The binder covers a largely helical surface of a GTP-binding protein from Oceanospirillales, where acidic side chains flank a hydrophobic patch of methionine and valine. All structures and binding effects described here are computed rather than measured.

The target, possibly one domain of the protein, reads: MPVTNHDLHIDFPEMSEKITELKTHDRHFAKLYDEYNELDKEVRKIEEDVTPAADDTLDEKRMKRVQLKDELYAMLQKA

The starting 84-residue minibinder reads: MTVEELERELRELLERFPRRKHKRLRFLIKFAKYVAEKRDAGKLHPSLIRDFRELVESYRRSPNREYREFVELVMERLEAYARQ

This is the structural model for those sequences.
């Protein structure tokens, strides 16, 4: 059962324009957004069985991904 | 009940399971605590619920009986916590 992409535009579609705006005009947001996407890519590679990884490694990355998403979401709500 | 009391109950339940399984089972406790904390703060958004459901399903589908059993105990306690 593939769950593949945790892109912020997919998760928060009504904030899509604000995501693009902050990526362009807020360097801190842009940096965190890039870190989020890289982490999501790592998690998806493990979930898609491209790279074998210990279960606790995947679990830790999943937690970091959700925490980073929450931080990005909080920034979007305040902007 | 507080989120710290919820966590303590889950850790006590964990002691019923083989030690070699504790590392991954403790992670489920950590995530459940995070969800409870966000709910209490009014910050539990649908995307977080989806992420947690994905984790729960991975435990439910595990070939490991202990993972399948423990996730149901965690869900039971987390749902009771949410109803209080």
């Amino acid at each position: 059962m593939p769950v593949t992409n945790h892109d912020l535009h997919i998760d928060f579609p009504e904030m899509s324009e604000k995501i693009t705006e902050l990526k362009t005009h807020d360097r801190h947001f842009a940096k965190l957004y890039d870190e989020y996407n890289e982490l999501d890519k790592e998690v998806r590679k493990i979930e898609e069985d491209v790279t074998p990884a210990a279960d606790d490694t995947l679990d830790e990355k999943r937690m970091k991904r959700v925490q980073l998403k929450d931080e990005l979401y909080a920034m979007l709500q305040k902007a | 009940m507080t989120v710290e009391e919820l966590e303590r109950e889950l850790r006590e339940l964990l002691e019923r399971f083989p030690r070699r399984k504790h590392k991954r089972l403790r992670f489920l406790i950590k995530f459940a605590k995070y969800v409870a904390e966000k709910r209490d703060a009014g910050k539990l958004h649908p995307s977080l619920i989806r992420d947690f459901r994905e984790l729960v399903e991975s435990y439910r589908r595990s070939p490991n009986r202990e993972y399948r059993e423990f996730v149901e105990l965690v869900m039971e306690r987390l749902e009771a916590y949410a109803r209080q």

Binder helices 2 and 3 lie along the target from Asp55 to Asp70, and the loop between them meets target Phe12 and Tyr73. Each variant is made from the best design so far, the incumbent, and compared with it.

## Variant 1: F27I

What happens when F27I trades a ring on binder helix 2 for a branched side chain? The variant outperforms the start in silico and becomes the incumbent. Phe27 rested on target Asp59 and Met63, whereas Ile27 fits against Asp56, Asp59 and Glu60. Binder Arg24, Leu55 and Tyr59 also gain packing, so the smaller residue may let its neighbors settle onto this acidic stretch.

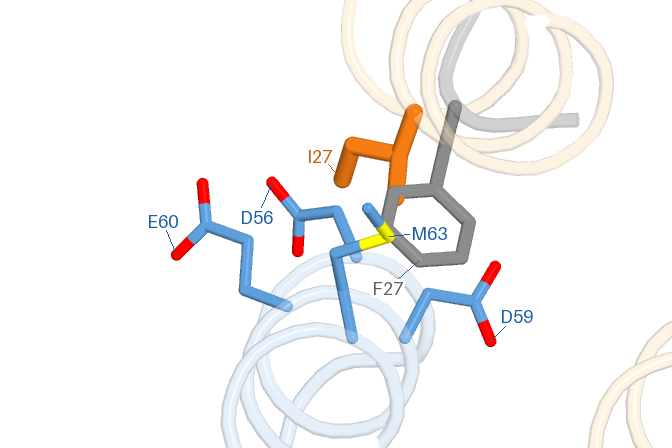
F27I, with the old side chain gray, the new one orange, and target Asp56, Asp59, Glu60 and Met63 blue. Each close-up shows one of several predicted models, with close polar atoms joined by dashes; some don't hold up in repeat predictions, and the text doesn't count them.

## Variant 2: H45T

How does the binder's loop respond to H45T? The prediction hardly moves, and His45 stays. Threonine keeps histidine's contact with target Tyr73 but not with Phe12, and binder Lys38 loses its salt bridge to target Asp70.

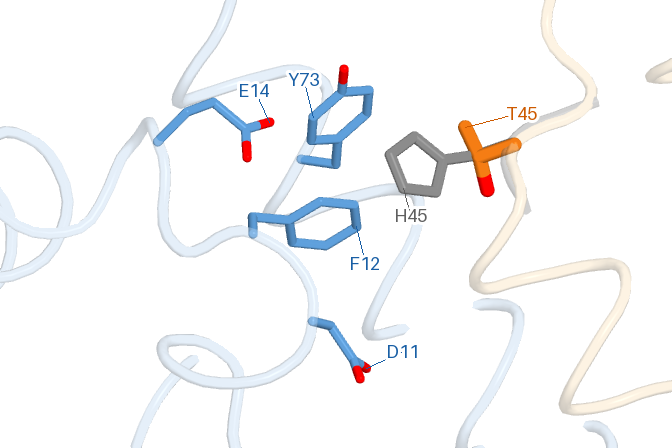
H45T beside target Phe12, Glu14 and Tyr73.

## Variant 3: F31L

What does F31L do further along helix 2? It is computed to be unfavorable and is dropped. Leucine touches target Met63 and Val66 just as phenylalanine did, although binder Tyr59 stops packing against target Asp59. The larger ring may cover the hydrophobic patch more fully.

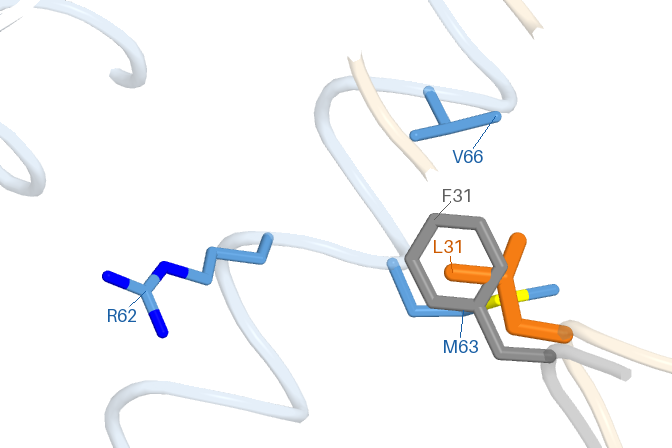
F31L beside target Arg62, Met63 and Val66.

## Variant 4: Y34N/L55Y

What follows when Y34N/L55Y alters both interface helices? A large predicted loss results, and neither mutation is kept. Asn34 retains tyrosine's hydrogen bond to target Asp70 and contact with Met63, but gives up packing against Val66, Gln67 and Asp70.

Tyr55 still touches target Asp59, now also hydrogen bonding to it and reaching Arg62, while binder Ser47 loses its bonds to target Asp11 and Lys69. Removing the ring at position 34 is a plausible cause, but either mutation could be responsible.

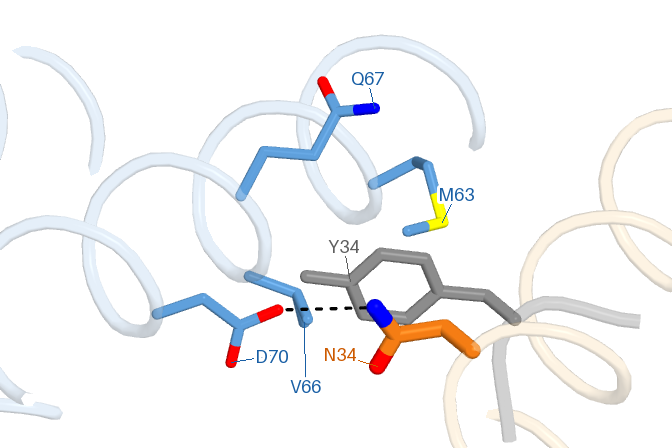
Y34N beside target Met63, Val66, Gln67 and Asp70.

## Variant 5: E54S

How does E54S, which removes a charge from helix 3, fare? It underperforms in silico, so Glu54 remains. Glutamate forms a salt bridge with target Arg65 and a hydrogen bond with His6, while serine finds no lasting partner. Those bonds apparently outweigh any repulsion from nearby target Glu47.

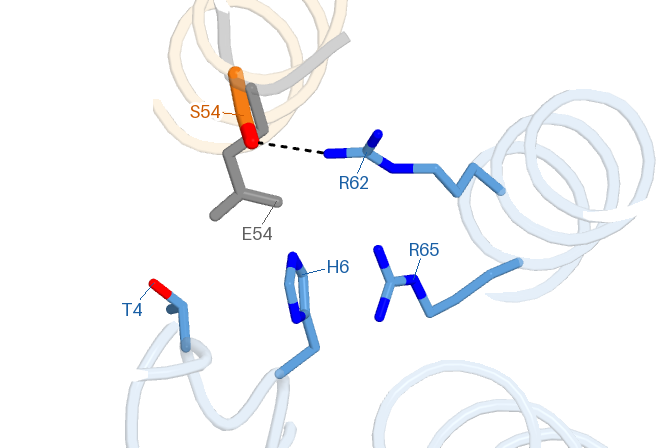
E54S beside target His6, Arg62 and Arg65.

## Variant 6: L55Q

What if L55Q puts a polar amide on helix 3? Predicted binding is about level, and the incumbent stands. Glutamine leans on target Asp59 as leucine did, suggesting that this contact need not be strictly hydrophobic.

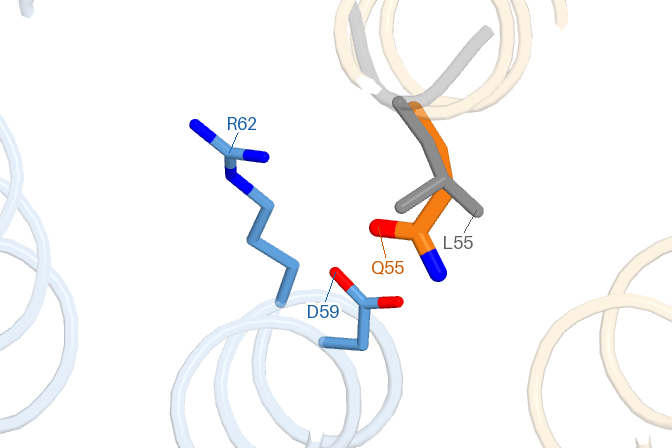
L55Q beside target Asp59 and Arg62.

## Variant 7: L48A

What comes of trimming a helix 3 side chain with L48A? The variant roughly ties in silico and is set aside. Leucine sat against target Val66, while alanine only grazes Val66 and Asp70. Binder Tyr34 and Lys38 lose interactions with target Asp70, perhaps offset by binder Lys30 meeting target Met63.

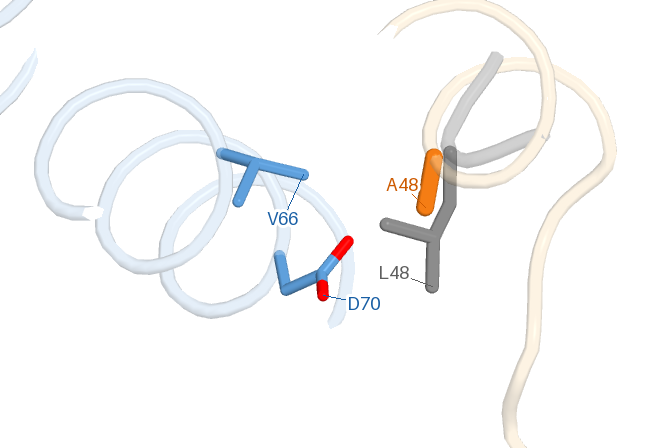
L48A beside target Val66 and Asp70.

## Variant 8: L48I/L55M

How does helix 3 take the paired swap L48I/L55M? It brings a predicted gain, and both mutations are carried forward. Ile48 adds target Asp70 to leucine's contact with Val66, and Met55 extends from target Asp59 to Arg62. Broader packing probably helps, although neither mutation can be credited alone.

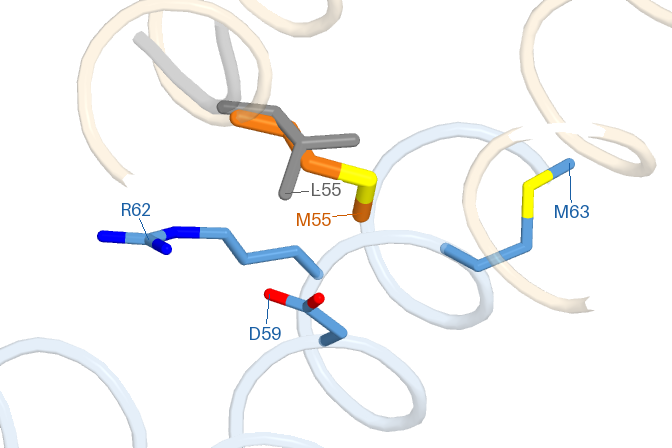
L55M beside target Asp59, Arg62 and Met63.

## Variant 9: K23R

What does K23R, exchanging basic residues on helix 2, change? Its computed effect is negligible, so Lys23 stays. Arginine preserves lysine's packing and salt bridge with target Asp56 and also pairs with Glu60. Surface salt bridges often add little because water competes for the charges, which may apply here.

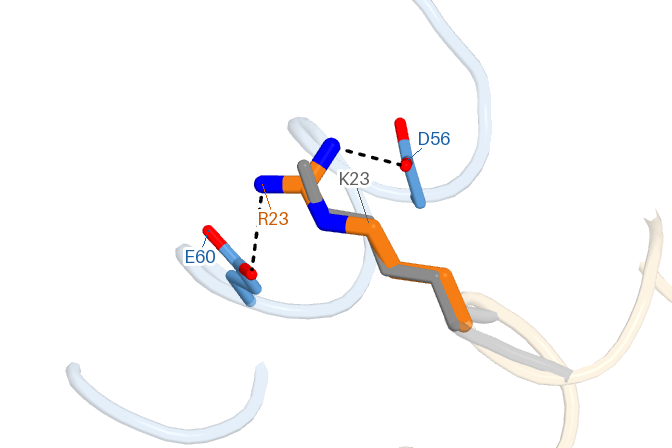
K23R beside target Asp56 and Glu60.

## Variant 10: I48M

What happens when I48M gives helix 3 a longer, unbranched side chain? The mutation is computed to be favorable and joins the incumbent. Met48 keeps isoleucine's contacts with target Val66 and Asp70 and reaches Lys69 and Tyr73, while binder His45 gains a hydrogen bond to target Glu14. Since alanine roughly matched leucine here, the benefit may come from reach rather than bulk.

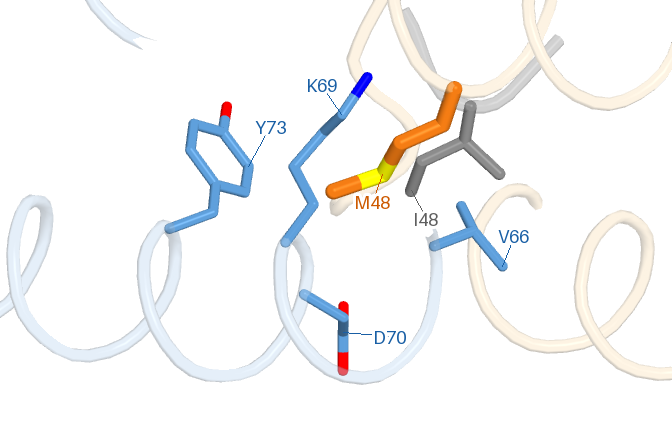
I48M beside target Val66, Lys69, Asp70 and Tyr73.

## Variant 11: K30R

Where does K30R on helix 2 leave the design? It comes out about even in silico and is not adopted. Lysine lay against target Met63, whereas arginine forms a salt bridge with Glu60, seemingly an equal trade.

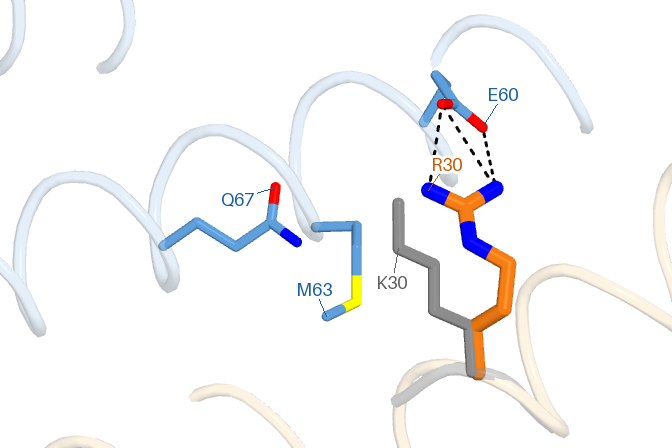
K30R beside target Glu60, Met63 and Gln67.

## Variant 12: Y67H

What is the effect of Y67H on helix 4? No real change is predicted, and the binder keeps Tyr67. Either ring merely brushes target Asp55, and a new hydrogen bond from binder Ser58 to target Arg62 brings no evident benefit.

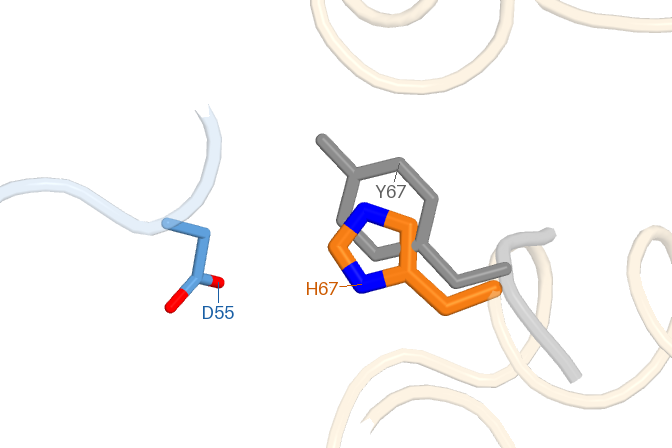
Y67H beside target Asp55.

## Variant 13: M48L/E54D

What if M48L/E54D shortens two side chains on helix 3? The variant underperforms by a wide margin in silico and is discarded. Leu48 holds target Val66 but loses methionine's contacts with Lys69, Asp70 and Tyr73. Asp54 has glutamate's charge yet no longer engages target His6 or Arg65. Both losses echo earlier variants and suggest that length matters, though their shares cannot be separated.

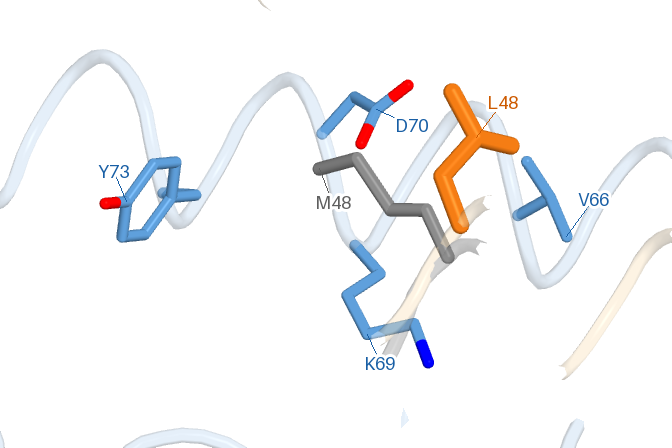
M48L beside target Val66, Lys69, Asp70 and Tyr73.

## Variant 14: R50L

How does R50L, replacing a helix 3 charge with a hydrocarbon, turn out? It is computed to be roughly neutral, and Arg50 stays. Leucine still touches target His6 but lacks arginine's hydrogen bond to it and salt bridge to Asp11. Relief of repulsion from target Lys69, plus a new bridge between binder Asp51 and target Arg65, may compensate.

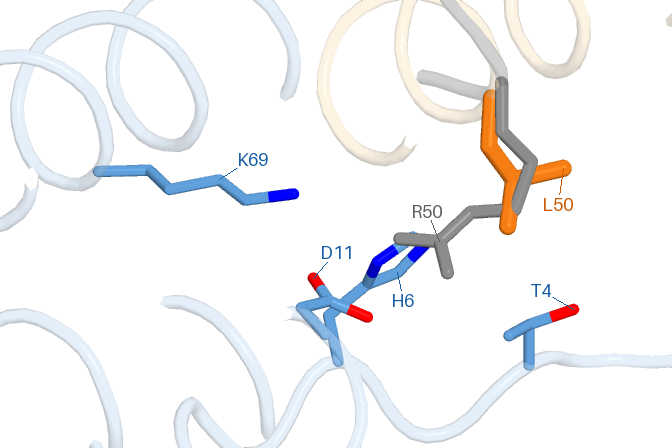
R50L beside target His6, Asp11 and Lys69.

## Variant 15: E7A/H45T

What results when E7A/H45T changes helix 1 and the loop together? The pair gives a predicted loss and is dropped. Neither residue at binder position 7 steadily touches the target. Thr45 keeps target Tyr73 but loses Phe12 and the Glu14 hydrogen bond, and binder Met48 slips off Tyr73.

H45T alone was neutral before that hydrogen bond appeared, so histidine may matter more now. An indirect effect of E7A is also possible.

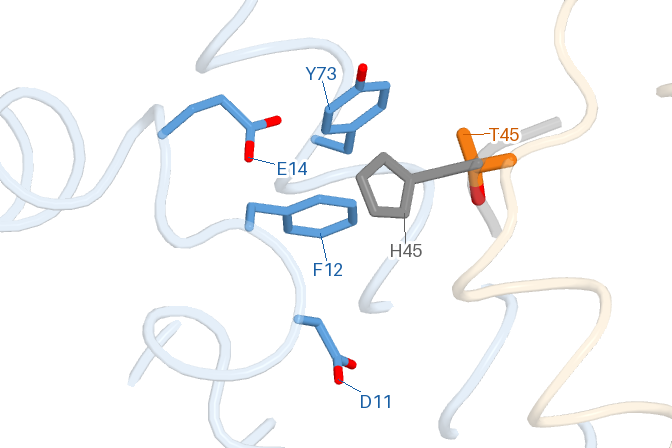
H45T beside target Asp11, Phe12, Glu14 and Tyr73.

## Variant 16: R50K

How does R50K, which keeps the positive charge on helix 3, compare? It about matches the incumbent in silico without replacing it. Lysine retains the salt bridge to target Asp11 and lets go of His6. Together with the leucine result, this suggests a tolerant position.

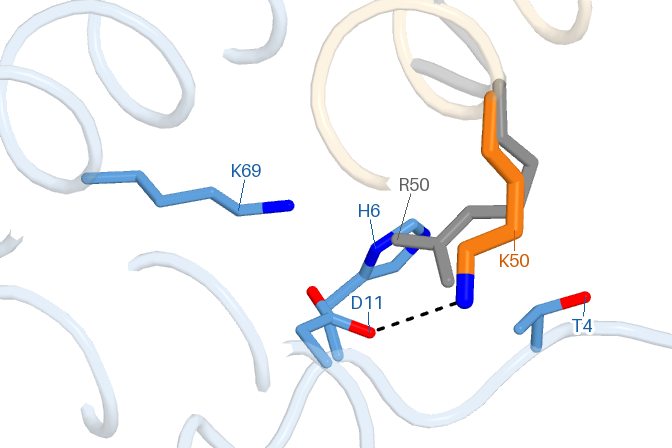
R50K beside target His6, Asp11 and Lys69.

## Variant 17: R24K

What does R24K do where helix 2 faces the acidic stretch? Predicted binding is essentially unchanged, and Arg24 remains. Arginine formed salt bridges with target Asp55 and Asp59. Lysine keeps the latter and hydrogen bonds to the backbone of Asp55, apparently an adequate substitute.

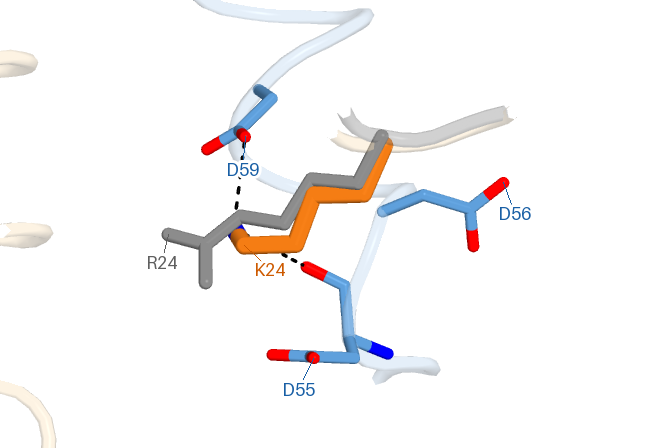
R24K beside target Asp55, Asp56 and Asp59.

## Variant 18: E57D

What happens when E57D shortens an acidic side chain on helix 3? The computed result is about the same, so the incumbent holds. Neither glutamate nor aspartate makes a persistent target contact here, which probably explains the indifference.

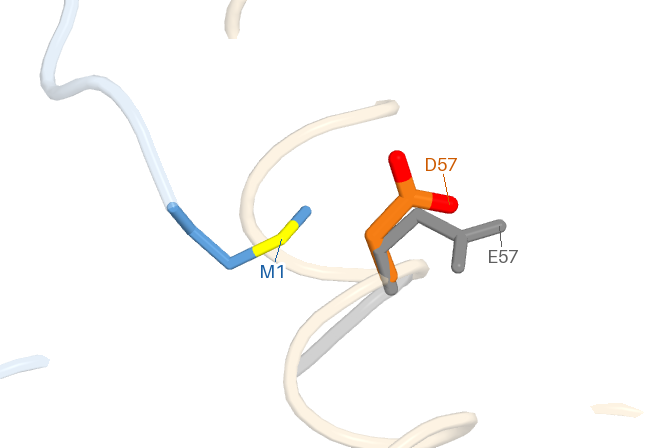
E57D with target Met1.

## The overall best

The best design carries F27I/L48M/L55M and far outperforms the start in silico.

Its sequence is: MTVEELERELRELLERFPRRKHKRLRILIKFAKYVAEKRDAGKLHPSMIRDFREMVESYRRSPNREYREFVELVMERLEAYARQ

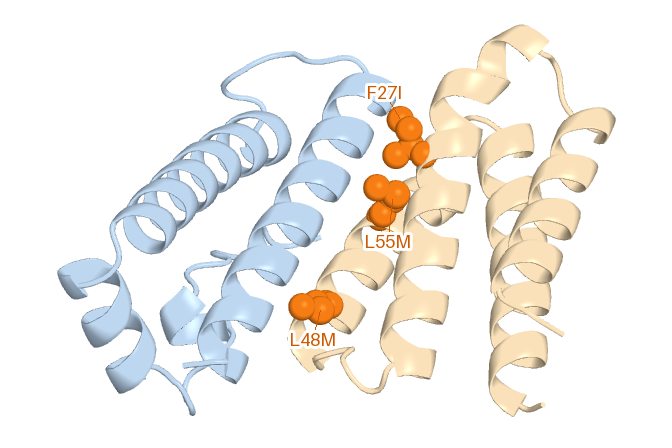
The final complex, with the target pale blue, the binder pale orange and the side chains that differ from the start as orange spheres.

## What this target wants

The predictions favor a broad hydrophobic center. Binder Phe31 and Tyr34 cover target Met63 and Val66, with Tyr34 also hydrogen bonding to Asp70, and a long, flexible methionine at binder position 48 reaches target Tyr73. Isoleucine is preferred to phenylalanine at binder position 27. Methionine appears to suit position 55, though it was tested only in a pair.

Around this center, the favored design complements the target's charges. Binder Lys23 and Arg24 face target Asp55, Asp56 and Asp59, and either basic residue serves at both positions. Binder Lys38 and Asp51, never varied, pair with target Asp70 and Lys69, respectively. Binder position 54 favors glutamate, long enough to reach target His6 and Arg65, and histidine is the safer choice at position 45.

The predictions argue against shrinking binder Phe31 or Glu54 and, from paired mutations, caution against losing Tyr34 or shortening Met48. Binder positions 30, 50, 57 and 67 tolerate the substitutions tried, and adding a peripheral salt bridge does not by itself improve predicted binding.